# Interface mutations in an antibody Fv designed against acyl carrier protein

Target, acyl carrier protein from Enterobacteriaceae: MPPSLAEVIHLIRSRCDGAPGFITTETRLVSGLGFCSDDMEELLHEAEWRFGVRFPSDENALRELFTLRPHEYLLTPQESQPLSPAWVLCRLRGAPLPVQADISVGDFFRGLTALCLKGGEM

Starting Fv: VH: QVQLVQSGAEVKKPGASVKVSCKAFGYTFTNYAMHWVRQAPGQGLEWVGWINLGSGNTRYAQKFQGRVTMTRDTSISTAYMELSRLRSDDTAVYYCARSLSEFDQPIMGYWGQGTMVTVSS VL: DIQMTQSPSSVSASVGDRVTIACQASQSISSFLNWYQQRPGKAPQLLIYKASTLQSGVPSRFSGSGSGTDFTLTINSLQPEDFATYYCQQYKSQTLTFGGGTKLEIK

Co-folded model of the target and the binder:
């Protein structure tokens, strides 16, 4: 069953210690709600149980699911740190430096819905 | 306070079925998941499966797939686990356990007292 | 299925001792690990979740640490009520598994 937006916002709100005000599809998880990569891993894990889906663990597959850029990392913050292997390779090649992905509530909702519509791949 | 009260001990013959109940008190029943865990005499804990008490969705350990059915009756705040085609090695104490919070992460925060199921000829 | 191996299977200790119990997963489970205490004849009780977070009401002499595959439960200054069997349980996968248990006995 695909989730409703209300169900997704409820799940996201449950991961916030405070009482965040208005959450919209434009609210950013990292910059807007303060999620670190551990919070992102826990959110995905809770969604897997809540909605019966399995997120890919591979960063490339996560980029495809959430429509991220090649230099964005969702769950592996060490890859976005200065002097990490990925960072060094990007620097040597003149490519954009790795950064931590900061998806919106809407981005998360769309990616989760896509997994649910594929029959809840486990 | 959160309280889970299970049905009484059962003695069954091989091949029969057993249905254990778990009545919930002190919280909104449908907001949580219920797990079932068993423990054979002198042995460790073994997860049987879980049910989302709101949706009725279930997930079972592969070992029990095809023999276990988990249901609930929301009108009386009661969860059920039925195990069919019983064998002597199904002899165990069966616990119901509620998730710690209303999210579905399987952190078993509250436990029933256990129901002894004995399977003997 | 993710296999959980606990060690030791039993340990004898005295009141006031520091005890460490280990739990090893067959593959990375990040920090998705719980610890339970079970006294004889009683249902299990949650001690620690997410590897290191103490459940409400659990004394501070209990602590958990680890991530990935190797986890520990530590009890500082053992009390008489701490003699029980302890189980770890992973919740990384959607098939939950428990360790075999560690029985903590009074010396």

The site was mostly helical, spanning target H10 to D17 and an acidic stretch from D38 to R54 that includes H45 and W49. All structures and binding outcomes here were computed, and none was measured experimentally.

Binder residues are marked HC (heavy chain) or LC (light chain), and unmarked residues belong to the target. Numbering is sequential along each chain and follows no antibody scheme. Each trial was built on and compared with the template, the best design up to that point.

## The light-chain loops and CDR-H3

Trial 1 combined LC S30Y in CDR-L1 with LC K50R in CDR-L2. The serine had hydrogen-bonded to target E41, while the lysine had formed a salt bridge with E42 near the like-charged R15. Carrying both mutations, the binder was predicted to bind far worse than the template. It could not be placed reliably on the target. Larger side chains may have disrupted these polar contacts, but neither mutation was tested separately.

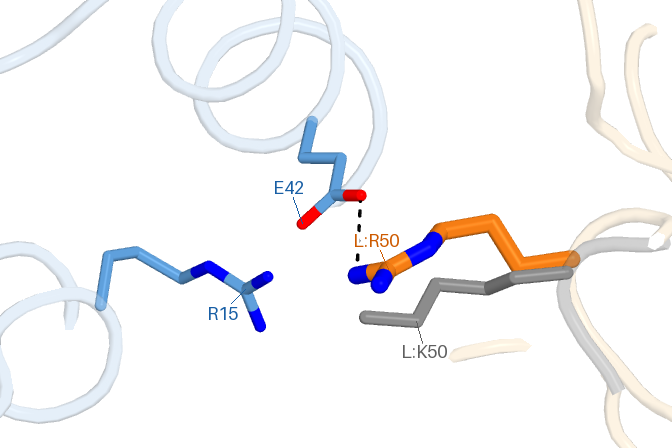
LC K50R is shown with the old side chain in gray, the new one in orange, and target R15 and E42 in blue. Each close-up shows one of several predicted models, with close polar atoms joined by dashes; the description keeps to bonds found in a majority of the models.

Trial 2 paired HC F103W with HC D104S in CDR-H3. The phenylalanine had rested against target H10 and S14, and the aspartate against W49 and R50. In the model, the pair appeared to leave the binder better at binding, and it was carried forward. HC W103 kept the old contacts, added L11 and R50, and made a backbone hydrogen bond to R15, while HC S104 only grazed R15 and E46. HC E102 gained a salt bridge with R50 and HC Q105 reached W49, although LC Q94 lost its hydrogen bonds to the E48 and V53 backbone. A broader ring and the removal of negative charge near E46 could each have helped.

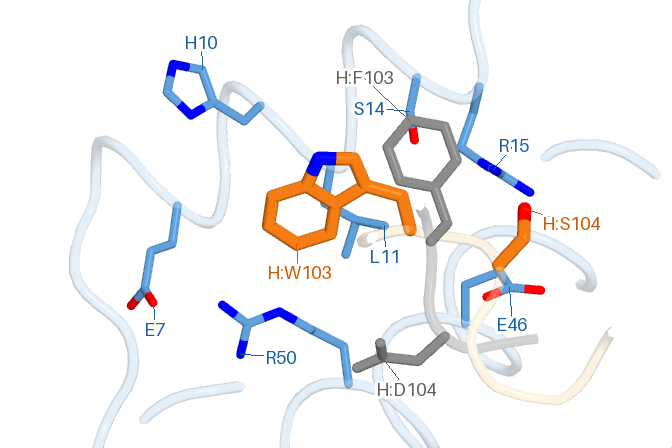
HC F103W and HC D104S are shown with target H10, L11, S14, R15, E46 and R50.

## Around target H45 and W49

Trial 3 introduced HC P106F in CDR-H3 and LC Q94L in CDR-L3, replacing two residues that had both touched target W49. The predicted change in binding was a large decrease. No dependable complex emerged, so crowding around W49 was only a possible explanation.

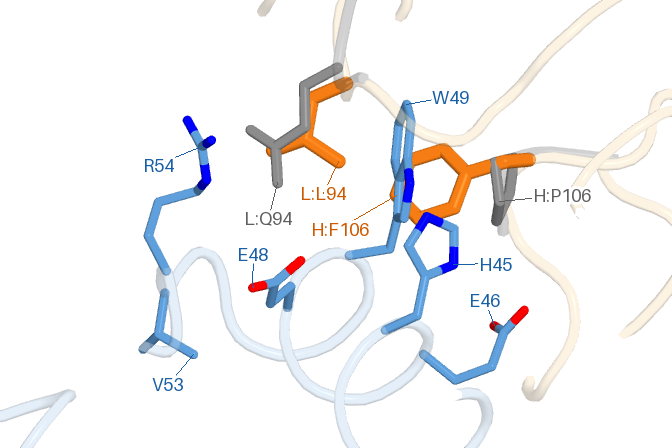
HC P106F and LC Q94L are overlaid on the earlier design's pose, near target H45, E48 and W49.

Trial 4 made HC P106K, exchanging the proline beside target W49 for a flexible, positively charged residue. Relative to the template, the computed outcome was a large loss. The binding position became uncertain, suggesting that this template did not accommodate lysine there, despite the nearby acidic E46.

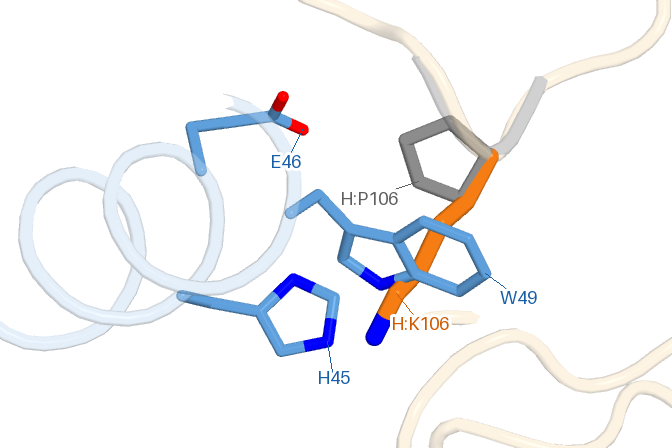
HC P106K is overlaid on the earlier design's pose, with target H45, E46 and W49.

Trial 5 tested LC F32H in CDR-L1, where the phenyl ring had lain against target E41, E42 and H45. Taken alone, this variant was expected to bind far less tightly than the template. Its contacts could not be assigned with confidence. The smaller, more polar imidazole may have covered this helix face less well.

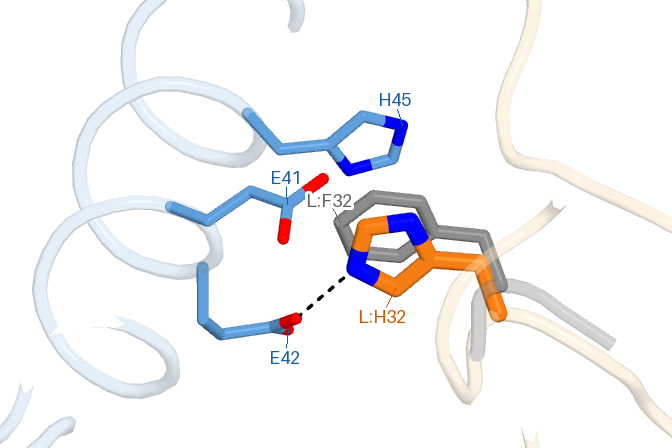
LC F32H is shown with target E41, E42 and H45.

Trial 6 replaced the proline contacting target W49 with a branched aliphatic residue, through HC P106L. With leucine there, the binder was predicted to bind far worse than the template. No convincing arrangement was found. Hydrophobicity alone apparently could not substitute for proline's compact shape or its restraint of the loop.

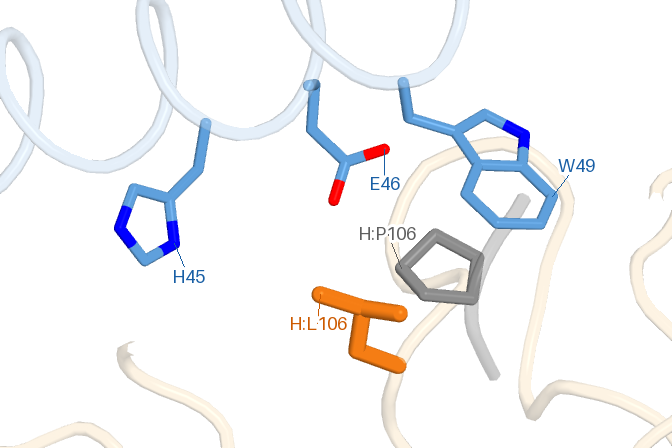
HC P106L is shown with target H45, E46 and W49.

Trial 7 made HC W50Y in CDR-H2, whose tryptophan had leaned on target W49. In the model, the mutation appeared to leave binding about the same, and the template was retained. The tyrosine also met W49, suggesting that either aromatic ring could supply this contact.

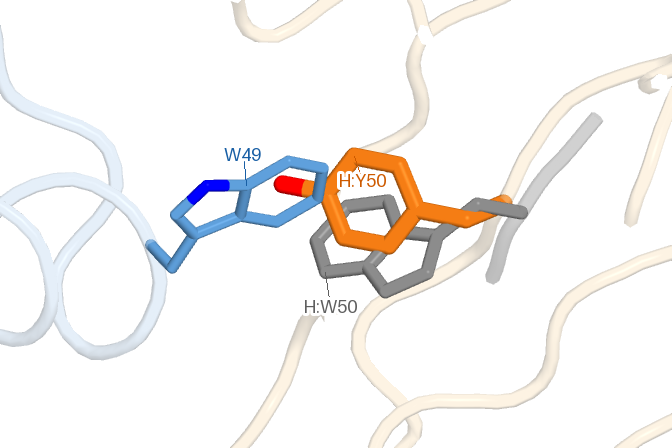
HC W50Y is shown beside target W49.

Trial 8 removed a hydroxyl from CDR-L3 with LC Y91F. The tyrosine had packed against target H45 and made a backbone hydrogen bond to it. The computed change in binding was a large decrease. Both H45 contacts survived, and LC Q94 regained its bond to the V53 backbone. However, HC E102 lost its salt bridge with R50, HC W103 its bond to R15, and HC Q105 its contact with W49, while LC K50 approached the like-charged R15. The local contacts did not explain the loss, though the hydroxyl may have helped to position CDR-H3.

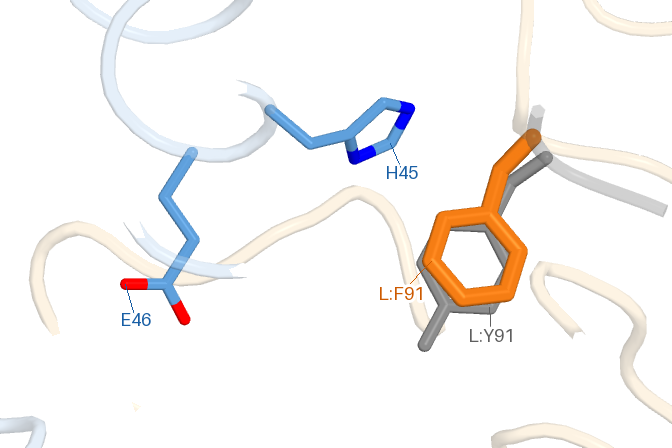
LC Y91F is shown with target H45 and E46.

Trial 9 introduced HC Q105H in CDR-H3, where glutamine had contacted target W49 and R50. Against the template, the predicted outcome was a loss. The histidine stayed on W49 and made a backbone hydrogen bond to E46, but no longer touched R50. HC H35 reached W49, and HC E102 traded its salt bridge with R50 for a backbone hydrogen bond. A poorer hold on R50 may have outweighed the additions.

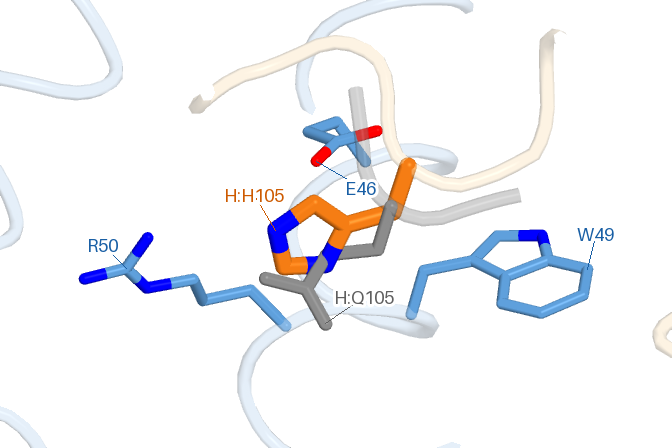
HC Q105H is shown with target E46, W49 and R50.

Trial 10 examined HC P106F by itself, again replacing the proline against target W49. This variant was expected to bind less tightly than the template. The phenylalanine touched H45, E46 and W49, and both HC A33 and HC N52 gained contact with W49. Yet LC F32 and LC Y91 no longer packed against H45, and the HC E102 salt bridge disappeared. The ring seemed to fit only by displacing other contacts. The steeper loss in trial 3 suggested that LC Q94L had done additional harm there.

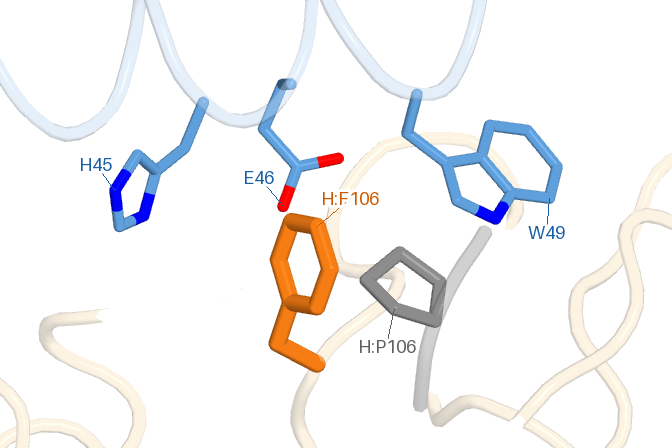
HC P106F is shown with target H45, E46 and W49.

## CDR-H1 and HC position 106

Trial 11 made HC A33G in CDR-H1, at an alanine with no persistent target contact in the template. Carrying glycine, the binder was predicted to bind better, and it became the new template. The glycine made no lasting contact either, but HC R59 gained packing against W49 and a hydrogen bond to the E48 backbone. The effect was probably indirect, with loss of the methyl group giving neighboring residues more room or flexibility.

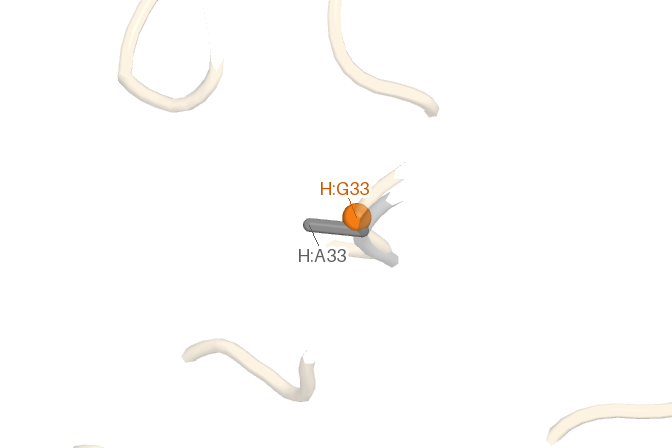
HC A33G is shown with no target residue close enough to be drawn.

Trial 12 applied HC P106F to the template containing HC G33, in which the proline still touched target W49. In the model, the mutation appeared to leave the binder far worse at binding. The Fv had no well-defined position on the target, suggesting that the bulky, rigid ring remained hard to accommodate.

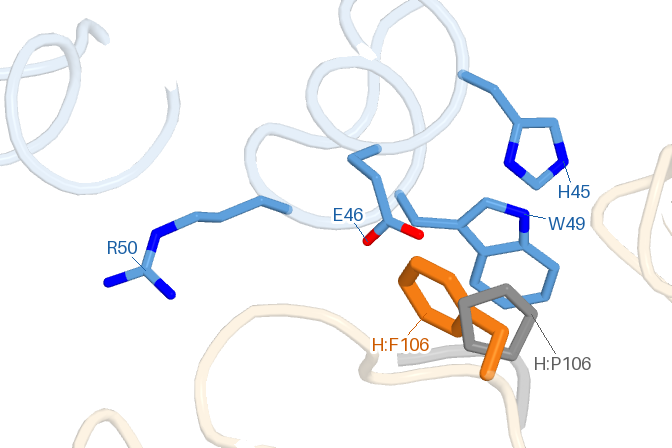
HC P106F is shown with target H45, E46, W49 and R50.

Trial 13 applied HC P106K to the same template, at the same contact with target W49. The predicted change in binding was an increase, and the mutation was kept. The lysine lay along H45 and W49, hydrogen-bonded to H45 and made a backbone hydrogen bond to E46. HC N31 reached R50, and HC R59 exchanged its bond to the E48 backbone for a salt bridge with that residue, while nearing the like-charged R54. HC W103 lost a contact with F51, and HC S104 a backbone bond to E46.

Only HC A33G distinguished this variant from that of trial 4, so the predicted benefit of lysine depended on it. The glycine may have let the loops settle around a slender, flexible chain, though not around a phenyl ring.

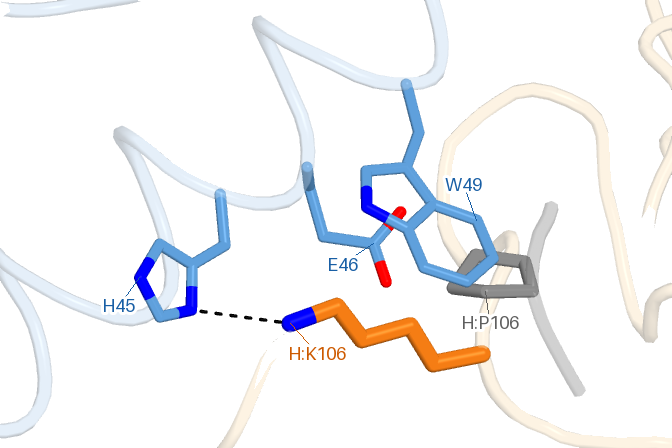
HC P106K is shown with target H45, E46 and W49.

## Around target R15 and R50

Trial 14 tested LC K50F. In this template, the lysine had formed a salt bridge with target D17 and a hydrogen bond to the R15 backbone. Compared with the template, the modelled outcome was a large loss. No trustworthy complex was obtained, plausibly because a phenyl side chain can make neither interaction.

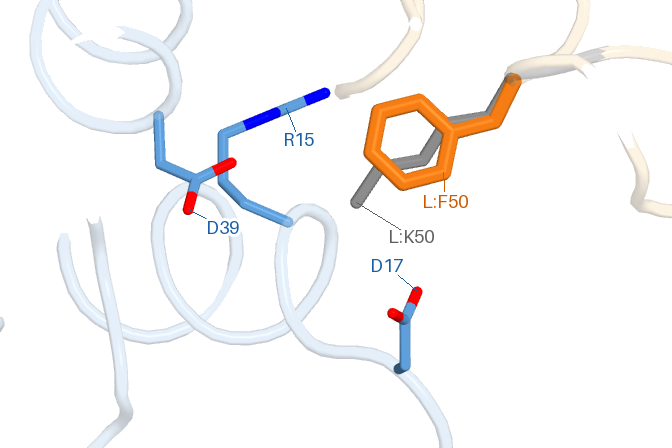
LC K50F is overlaid on the earlier design's pose, with target R15, D17 and D39.

Trial 15 combined HC E102W with HC S104E. The original glutamate had formed a salt bridge with target R50, and the serine had hydrogen-bonded to R15. This variant was expected to bind far less tightly than the template. Its placement was unresolved. Removal of the salt bridge or the return of negative charge near E46 could have been responsible, but the two were not separated.

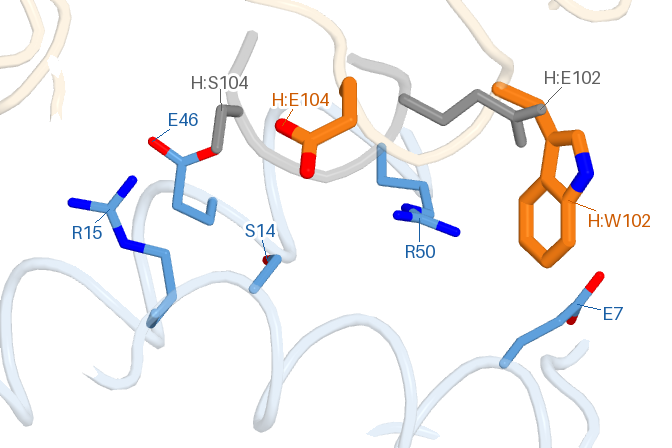
HC E102W and HC S104E are shown with target E7, S14, R15, E46 and R50.

## The interface as a whole

The best design came from trial 13 and carried HC A33G, HC F103W, HC D104S and HC P106K, with an unchanged light chain. Its interface was modelled with confidence, and it was predicted to bind far better than the starting Fv.

Final Fv: VH: QVQLVQSGAEVKKPGASVKVSCKAFGYTFTNYGMHWVRQAPGQGLEWVGWINLGSGNTRYAQKFQGRVTMTRDTSISTAYMELSRLRSDDTAVYYCARSLSEWSQKIMGYWGQGTMVTVSS VL: DIQMTQSPSSVSASVGDRVTIACQASQSISSFLNWYQQRPGKAPQLLIYKASTLQSGVPSRFSGSGSGTDFTLTINSLQPEDFATYYCQQYKSQTLTFGGGTKLEIK

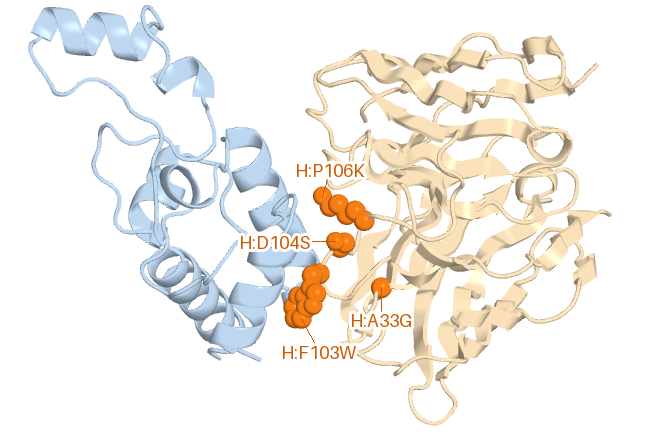
The final complex is shown with the target in pale blue, the binder in pale orange and the mutated side chains as orange spheres.

The predictions favored a binder that surrounded target W49 and H45. W49 was met by an aromatic ring at HC 50, either tryptophan or tyrosine, together with HC H35, HC R59, HC Q105 and LC L96. HC K106 and LC Q94 engaged both target residues. Lysine at HC 106 was favored only with glycine at HC 33, and otherwise proline fared best among the residues tried. Toward H10 to R15, the preferred combination was a large aromatic at HC 103 and a small, neutral polar residue at HC 104.

Complementary charges completed the modelled interface: HC E102 with target R50, HC R59 with E48, LC K50 with D17 and LC K92 with E41. The predictions also favored keeping LC F32, the hydroxyl of LC Y91 and glutamine at HC 105. They argued against phenylalanine at HC 106 in either background, leucine there alongside HC A33, and variants that replaced a salt-bridging side chain with an aromatic ring.